Antibody variants against an HPr-rel-A system PqqD family protein

The target was an HPr-rel-A system PqqD family protein from Pseudomonadota. Its site combined strands, helices and the loops between them.

Target sequence: MSVPTKKGAAVHADGWLLKSWDNEAVLFNTASGDTHYLRPLTLALYETCRDHPGYTVSELTSALAARLGVAESASFREAAEDTLHRLHEIGLLETA

The binder was an antibody Fv, with this starting sequence: VH: EVTLKESGPALVKPTQTLTLTCTFSGFSLSIDLMLLGWIRQPPGKALEWLANILLEEIKIYNPSLKNRLTISKDTSKNQVVLTMTNMDPVDTATYYCARFMITDKTVWGQGTMVTVSS VL: DIQMTQSPSSLSASVGDRVTITCLASEDIKFFLAWYQQKPGKAPKLLIYAAATLKSGVPSRFSGSGSGTDYTLTISSLQPEDFATYYCQQLDDLPYTFGGGTKVEIK

Computed backbone of the complex, before any changes:
């Protein structure tokens, strides 16, 4: 299910360049040439993971909610987990 | 704290080109790091998004108006400029510049009323 | 572009009434919805961000709720100063589009 569910997550920053503004960012992989556009939720979660290496999924979700001012509902947790999965798929997250 | 202020003519004749300027001022921020936008509102009507700019290479326009709009950023003056060609009385509106944030940091200018009439 | 359908377009209510305004997004906007109050001749004023979080200084009679595509602004006990037009705005994807507005008139 979600790759970082029970274990810590860390941003794997080697070879990635991030340029951010306001609510959004562009992320560039220097090795592959891939470019990813980060929409507001994805960027906020990326920053939360970067700022809290080793947090569990539950801890990251709470930190993200606090950052955004959003209540931790079941639907919020689902959106956060989907976004963590996407970040892992593109190679940004290292999980146990 | 960031503030935005619109300036431009209050009256424009049909077919003329409108030029509006949004001037940024505020604490420790560079205009280069902000996605600024223009919104208009005809009297008694809804808000309508017009354009956004981050960099000269990164601009977006309302598709229904894109052939009439040009947006640019002059970082040396902390200004964003909107140009709208071929003005018509239906373009009479209050024009706002703004910066929208997913948090409470959203900023609107106070708006400038532009009337298009003969 | 994400379409925002706001309803009703207008309503009339008495002081003390509970007022509910809704916004429907054409796709999931991940709680990134803002509510604004606008009085004639003034720029819109932020009331609520992130769907449900009141901006500092906004009276507690205002509340926001919703998720996914369906969002609601509620005024629990309408006051004379709440006569205004209300707008929602999504901030999930550019361009950050607005609802059509709801004019609230007090009888």
């Amino acid at each position: 299910m979600s790759v970082p569910t029970k274990k810590g997550a860390a941003v794997h920053a080697d070879g990635w360049l991030l340029k951010s503004w306001d609510n959004e960012a562009v992320l560039f992989n220097t090795a592959s040439g891939d470019t990813h556009y980060l929409r507001p939720l994805t960027l906020a979660l990326y920053e939360t993971c970067r700022d809290h290496p080793g947090y569990t999924v539950s801890e990251l979700t709470s930190a993200l909610a606090a950052r955004l001012g959003v209540a931790e509902s079941a639907s919020f947790r689902e959106a956060a987990e989907d976004t963590l999965h996407r970040l892992h798929e593109i190679g940004l997250l290292e999980t146990a | 704290e960031v503030t935005l202020k619109e300036s431009g003519p209050a009256l424009v004749k049909p077919t003329q080109t409108l030029t509006l300027t949004c001037t940024f001022s505020g604490f420790s921020l560079s205009i280069d790091l902000m996605l600024l936008g223009w919104i208009r509102q005809p009297p008694g009507k809804a808000l309508e998004w017009l354009a956004n700019i981050l960099l000269e290479e990164i601009k977006i326009y309302n598709p229904s108006l894109k052939n009439r709009l040009t947006i640019s950023k002059d970082t040396s003056k902390n200004q964003v400029v909107l140009t709208m060609t071929n003005m018509d009385p239906v373009d009479t509106a209050t024009y706002y510049c703004a910066r929208f944030m997913i948090t409470d940091k959203t900023v609107w200018g106070q708006g400038t009323m532009v009337t298009v009439s003969s | 572009d994400i379409q925002m359908t706001q309803s009703p377009s207008s309503l009339s209510a008495s002081v003390g009434d509970r007022v509910t305004i809704t916004c429907l997004a054409s796709e999931d906007i991940k709680f990134f919805l803002a509510w604004y109050q606008q009085k004639p001749g003034k720029a819109p004023k932020l009331l609520i961000y992130a769907a449900a979080t009141l901006k500092s200084g906004v009276p507690s009679r205002f509340s926001g709720s919703g998720s996914g595509t369906d969002y609601t602004l509620t005024i629990s006990s309408l006051q004379p100063e709440d006569f205004a037009t209300y707008y929602c705005q999504q901030l999930d994807d550019l361009p950050y589009t607005f609802g059509g507005g709801t004019k609230v008139e007090i009888k």

Binder residues are marked HC (heavy chain) or LC (light chain), and unmarked residues belong to the target. Numbering runs sequentially along each chain. All structures and binding effects described here were computed, and none was measured. Each variant was compared with the parent, meaning the best design up to that point.

1. HC L35S changed a leucine in CDR-H1 whose contacts were unknown, because the starting design could not be placed reliably on the target. Consider this mutation, which tended to improve predicted binding and was carried forward. The serine lay against W21 and made a backbone hydrogen bond with D22. It may have helped the loop settle in this setting, but without a dependable starting structure the cause remained uncertain.

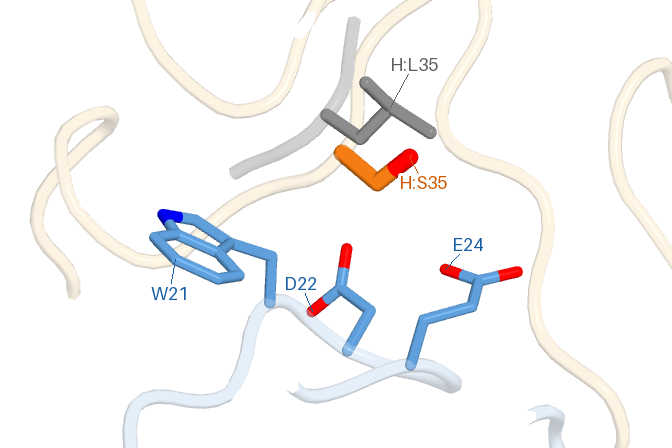
HC L35S is shown with the old side chain in gray, the new one in orange, and target residues W21, D22 and E24 in blue. Throughout, dashed lines are the polar contacts of just the one model drawn; some don't hold up in repeat predictions, and the text doesn't count them.

2. LC F32L replaced a CDR-L1 phenylalanine that rested on P40, L41 and L68. As long as this mutation was included, the binder was predicted to outbind the parent, so the variant became the new parent. The leucine touched only L41, but HC T103 gained contact with L68, and LC F31 left S75 and met L41. The smaller side chain probably let its neighbors fit better against this hydrophobic helical surface.

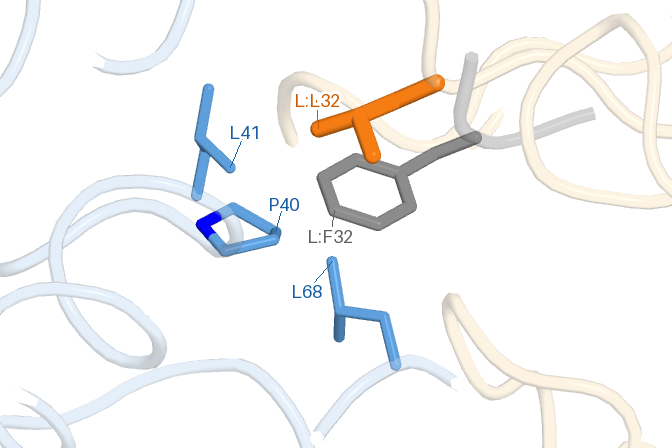
LC F32L is shown beside target residues P40, L41 and L68.

3. HC F100L altered a CDR-H3 residue that made a backbone hydrogen bond with N23. After this mutation, predicted affinity held, and the parent was retained. The hydrogen bond persisted, although HC R99 no longer packed against D22. A contact made through the main chain plausibly had little need of the aromatic ring.

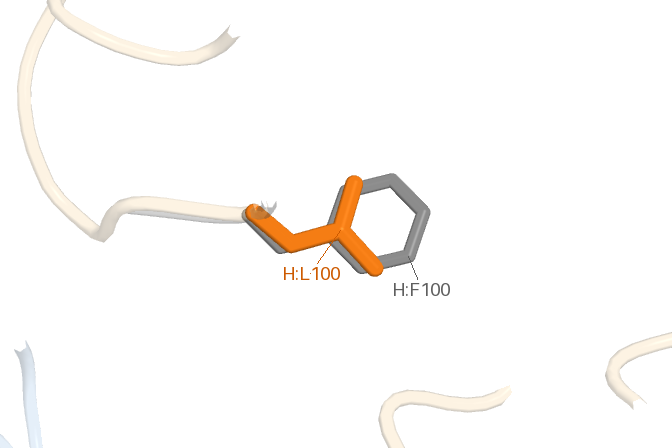
HC F100L is shown with no target residue near enough to be drawn.

4. HC I102A shortened a CDR-H3 isoleucine that made a backbone hydrogen bond with N23 and nestled against N23, P40 and L68. Consider this truncation, which tended to worsen predicted binding greatly and was discarded. Alanine kept the hydrogen bond but none of the packing, while LC Y96 lost its hydrogen bond to N23 and came against E24. A methyl group was probably too small to fill the space beside P40 and L68.

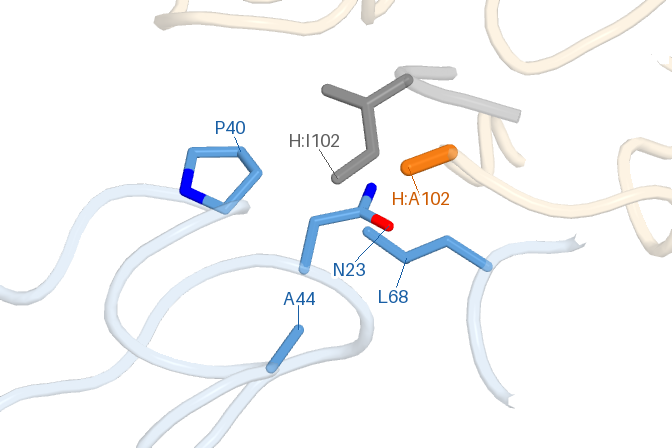
HC I102A is shown among target residues N23, P40, A44 and L68.

5. LC F31Y added a hydroxyl to a CDR-L1 ring that touched L41, L68, F76 and A79. As long as the tyrosine was present, the binder was expected to underperform the parent, which stayed in place. The new residue formed hydrogen bonds to S73 and S75 and lay against S75 and F76, but it left L41, L68 and A79. HC T103 also lost L68. The polar contacts apparently did not repay the lost hydrophobic packing.

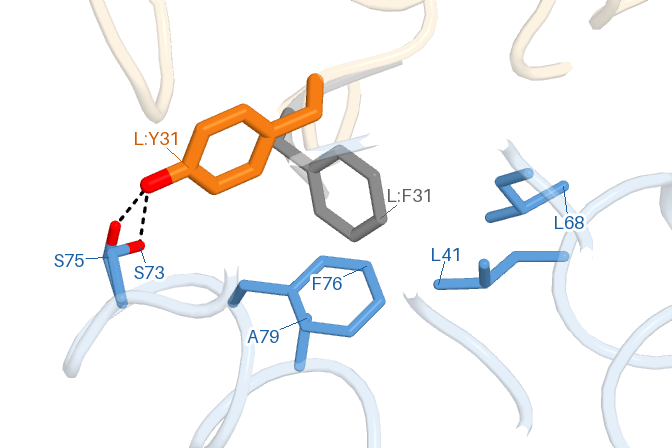
LC F31Y is shown with target residues L41, L68, S73, S75, F76 and A79.

6. HC I102W put tryptophan in place of the isoleucine that contacted N23, P40 and L68. As a result, predicted affinity fell sharply, and the isoleucine was kept. Tryptophan preserved those contacts, and HC L54 and HC M101 reached E24 and N23, respectively. However, HC T103 lost L68, and LC Y96 lost its hydrogen bond to N23. Since alanine had also fared badly, the position seemed to need a close fit, with excess bulk disturbing the neighbors.

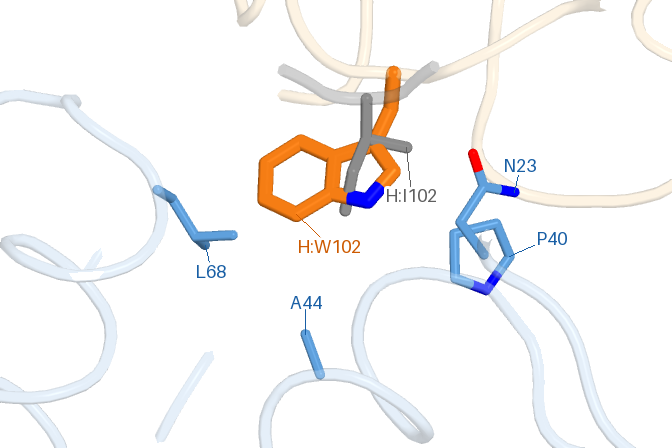
HC I102W is shown among target residues N23, P40, A44 and L68.

7. HC L33K changed a CDR-H1 leucine whose main chain was hydrogen-bonded to that of D22. Consider this mutation, which tended to strengthen modelled binding and became part of the parent. The main-chain bond remained, HC E57 gained a salt bridge with K19, and LC Y96 gained packing against E24. Lysine added no contact of its own, so the benefit was probably indirect, perhaps because a flexible, polar side chain suited this loop position.

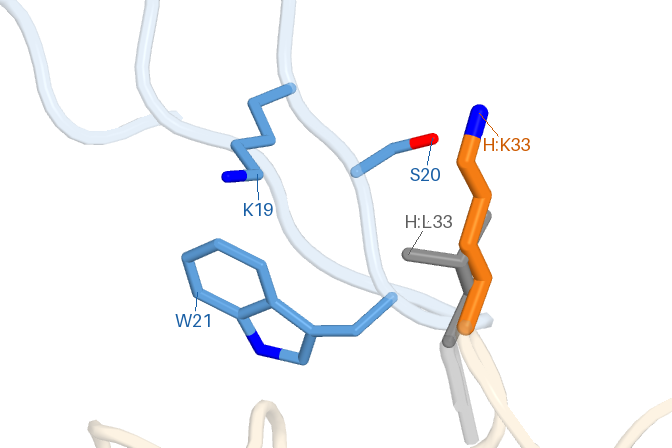
HC L33K is shown near target residues K19, S20 and W21.

8. HC M34I replaced a CDR-H1 methionine that only grazed D22. With this mutation included, the binder was predicted to track the parent closely, and the change was not adopted. Isoleucine sat more fully against D22, but HC K33 lost its main-chain hydrogen bond to the same residue. The gain and the loss may have cancelled.

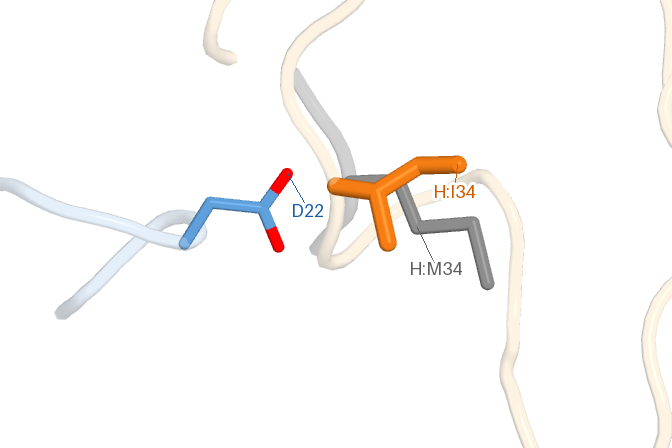
HC M34I is shown next to target residue D22.

9. HC K33V exchanged the lysine, with its main-chain bond to D22, for valine. As a result, computed affinity decreased, and the lysine stayed. That bond survived and LC Y96 gained contact with P40, but the HC E57 salt bridge to K19 disappeared. N23 also lost its packing with HC I102 and its hydrogen bond with LC Y96. Both leucine and valine had now trailed lysine, suggesting that an aliphatic residue here supported the surrounding interface less well.

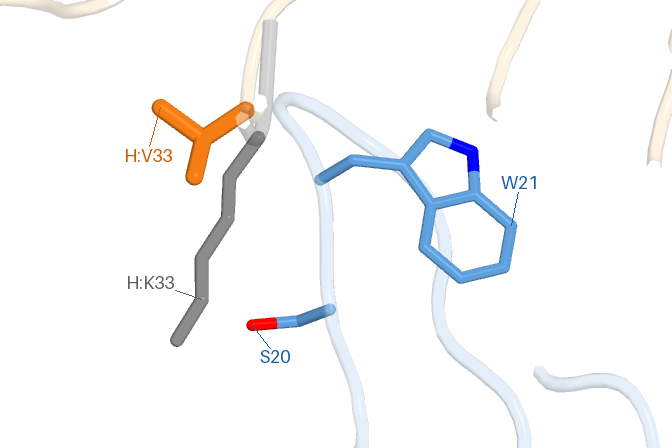
HC K33V is shown near target residues S20 and W21.

10. HC E57I removed the CDR-H2 glutamate that paired with K19. Following this mutation, predicted affinity held steady, and the parent was unchanged. The isoleucine found no lasting contact with the target. Salt bridges often yield little net energy because water solvates the separated charges well. This one seemed dispensable, and so was unlikely to explain the advantage of HC K33 by itself.

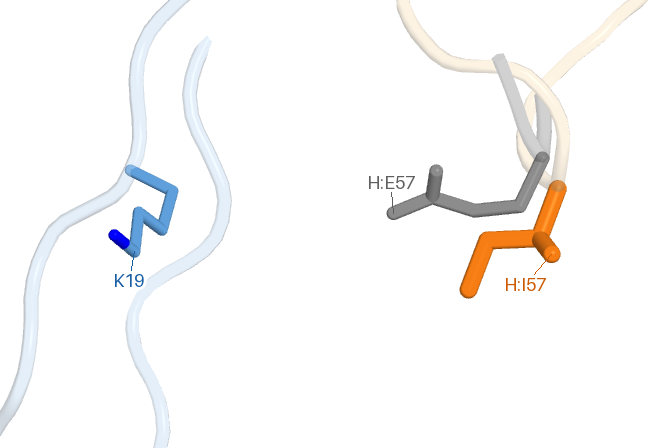
HC E57I is shown with target residue K19.

11. HC S35F placed a large ring where serine had made a backbone hydrogen bond with D22. Consider this mutation, which tended to weaken predicted binding and was left behind. Phenylalanine kept the bond and pressed against W21, D22 and E24. HC D32 and HC L54 gained backbone hydrogen bonds with W21, and LC Y96 reached P40, while the K19 salt bridge was lost. These contacts did not readily explain the decline, although covering acidic groups with a nonpolar ring may have been costly.

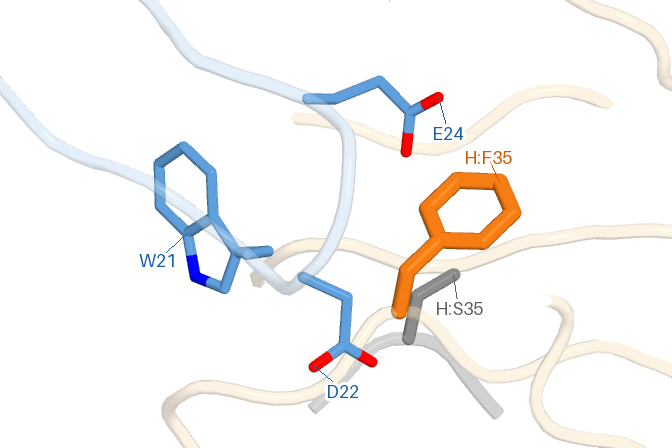
HC S35F is shown beside target residues W21, D22 and E24.

12. HC I102H introduced a polar ring in place of the isoleucine seated against N23, P40 and L68. As long as histidine was included, the binder was predicted to fall far short of the parent, and the variant was dropped. Histidine touched N23 and P40 but lost L68 and the backbone hydrogen bond with N23. HC T103 also left L68, and LC Y49 lost its hydrogen bond to the G69 backbone. Taken with alanine and tryptophan, this suggested a need for a medium-sized aliphatic side chain.

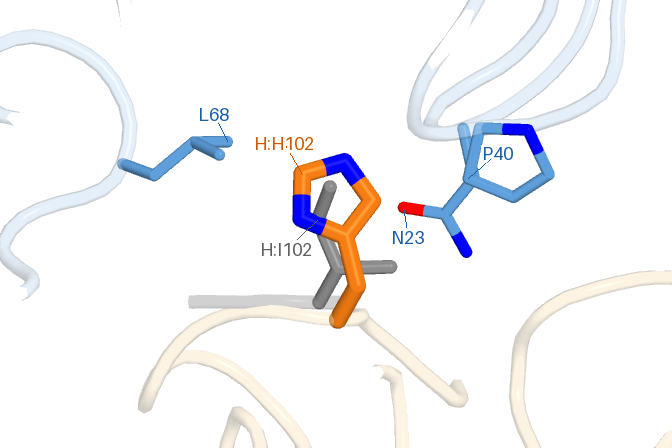
HC I102H is shown among target residues N23, P40 and L68.

13. HC I60R changed a CDR-H2 isoleucine that had no persistent contact with the target. After the exchange, modelled affinity stayed level, and the parent was kept. Arginine brushed Y37, and HC D32 and HC L54 gained backbone hydrogen bonds with W21. The K19 salt bridge was lost, as was the packing of LC Y96 against E24. The position was probably too peripheral to matter much.

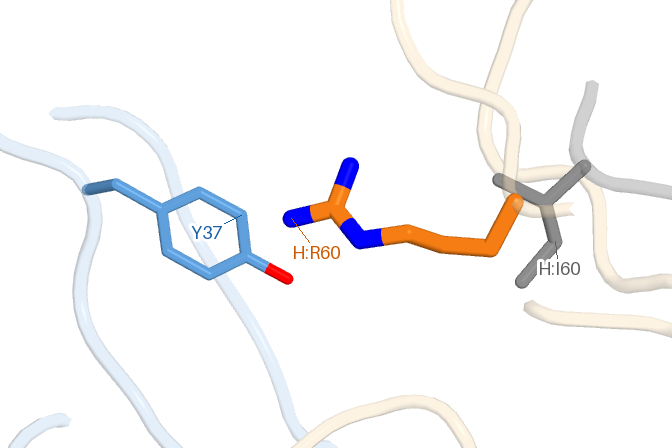
HC I60R is shown near target residue Y37.

14. LC F31I replaced the phenylalanine that, in this parent, lay against L41, L68 and F76. Consider this mutation, which tended to leave predicted binding alone and was not carried forward. Isoleucine contacted S75 and F76, while LC Y49 and LC T53 both reached V70. Tyrosine had likewise left L41 and L68, so isoleucine may have been better tolerated because it was wholly nonpolar, or because the V70 contacts compensated.

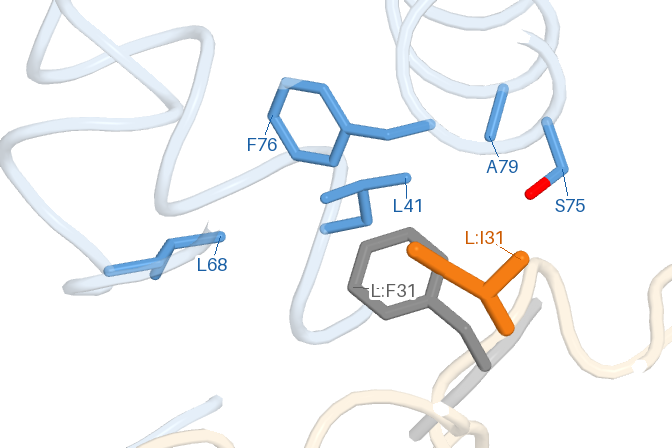
LC F31I is shown with target residues L41, L68, S75, F76 and A79.

15. HC L54I swapped a CDR-H2 leucine resting on W21 for its isomer. As long as this mutation was included, the binder was expected to match the parent, which remained as it was. Isoleucine also rested on W21, although LC F31 lost contact with L68. The broad tryptophan ring apparently accepted either branching pattern.

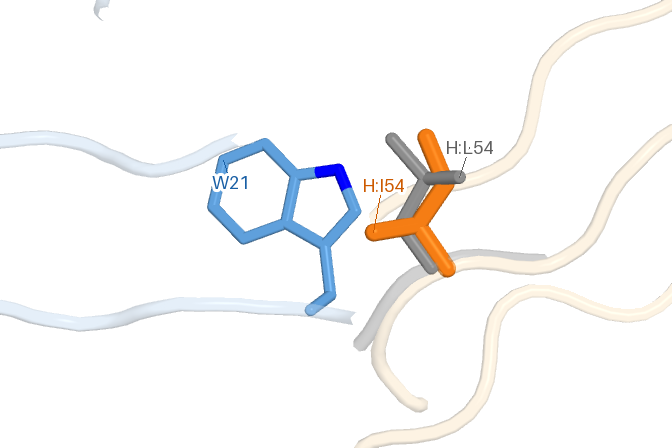
HC L54I is shown beside target residue W21.

16. HC S35L restored the starting leucine in place of the serine and its backbone hydrogen bond with D22. With this reversal, predicted affinity held, and the parent kept its serine. Leucine retained the bond and touched W21 and D22, and HC L54 gained a backbone hydrogen bond with W21. HC I58 lost W21, and the K19 salt bridge broke. The earlier advantage of serine therefore seemed to depend on context, fading once LC F32L and HC L33K were present.

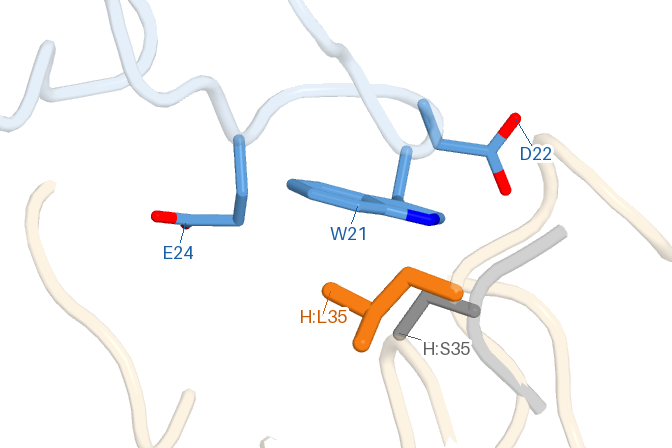
HC S35L is shown beside target residues W21, D22 and E24.

17. LC L94I changed a CDR-L3 leucine that lay against E24. The result was essentially unchanged computed affinity, and the leucine was retained. Isoleucine made only glancing contact with E24 and Y37, and LC Y96 stopped packing against E24. Close packing around this charged residue probably contributed little.

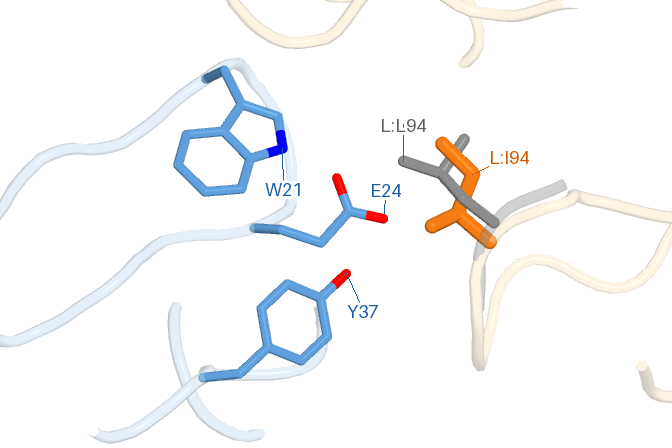
LC L94I is shown with target residues W21, E24 and Y37.

The best design overall was the variant from step 7, carrying HC L33K + HC L35S + LC F32L. It was predicted to bind far better than the start, and its interface was modelled with confidence.

Final sequence: VH: EVTLKESGPALVKPTQTLTLTCTFSGFSLSIDKMSLGWIRQPPGKALEWLANILLEEIKIYNPSLKNRLTISKDTSKNQVVLTMTNMDPVDTATYYCARFMITDKTVWGQGTMVTVSS VL: DIQMTQSPSSLSASVGDRVTITCLASEDIKFLLAWYQQKPGKAPKLLIYAAATLKSGVPSRFSGSGSGTDYTLTISSLQPEDFATYYCQQLDDLPYTFGGGTKVEIK

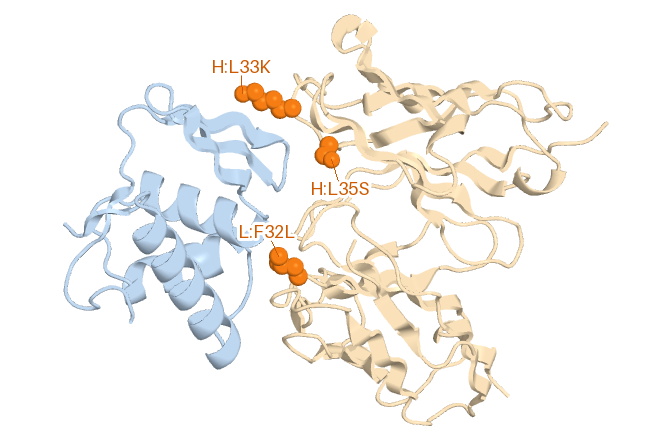
The whole final complex is shown with the target in pale blue, the binder in pale orange, and the side chains that differ from the start as orange spheres.

Above all, the predictions favored well-fitted hydrophobic contact with P40, L41, L68 and F76. Isoleucine at HC 102 did far better than a smaller, a bulkier or a more polar replacement. LC 31 accepted phenylalanine or isoleucine but fared worse with tyrosine, and LC 32 did better with leucine than with phenylalanine.

At the D22 and N23 loop, the favored design used backbone hydrogen bonds from HC 33, HC 35, HC 100 and HC 102, supported by LC Y96. Lysine was preferred to leucine or valine at HC 33, while HC 35 took serine or, in the final background, leucine. Aliphatic residues at HC 54, HC 55 and HC 58 covered W21. HC R99 paired with D22, and LC E27, LC D92 and LC D93 with R39, although these residues were never varied. The salt bridge to K19 appeared optional.

The predictions thus favored a binder that held this loop through its backbone and met the helices with nonpolar side chains of suitable size. They weighed against replacing HC I102, placing phenylalanine at HC 35, or trading hydrophobic packing for hydrogen bonds at LC 31.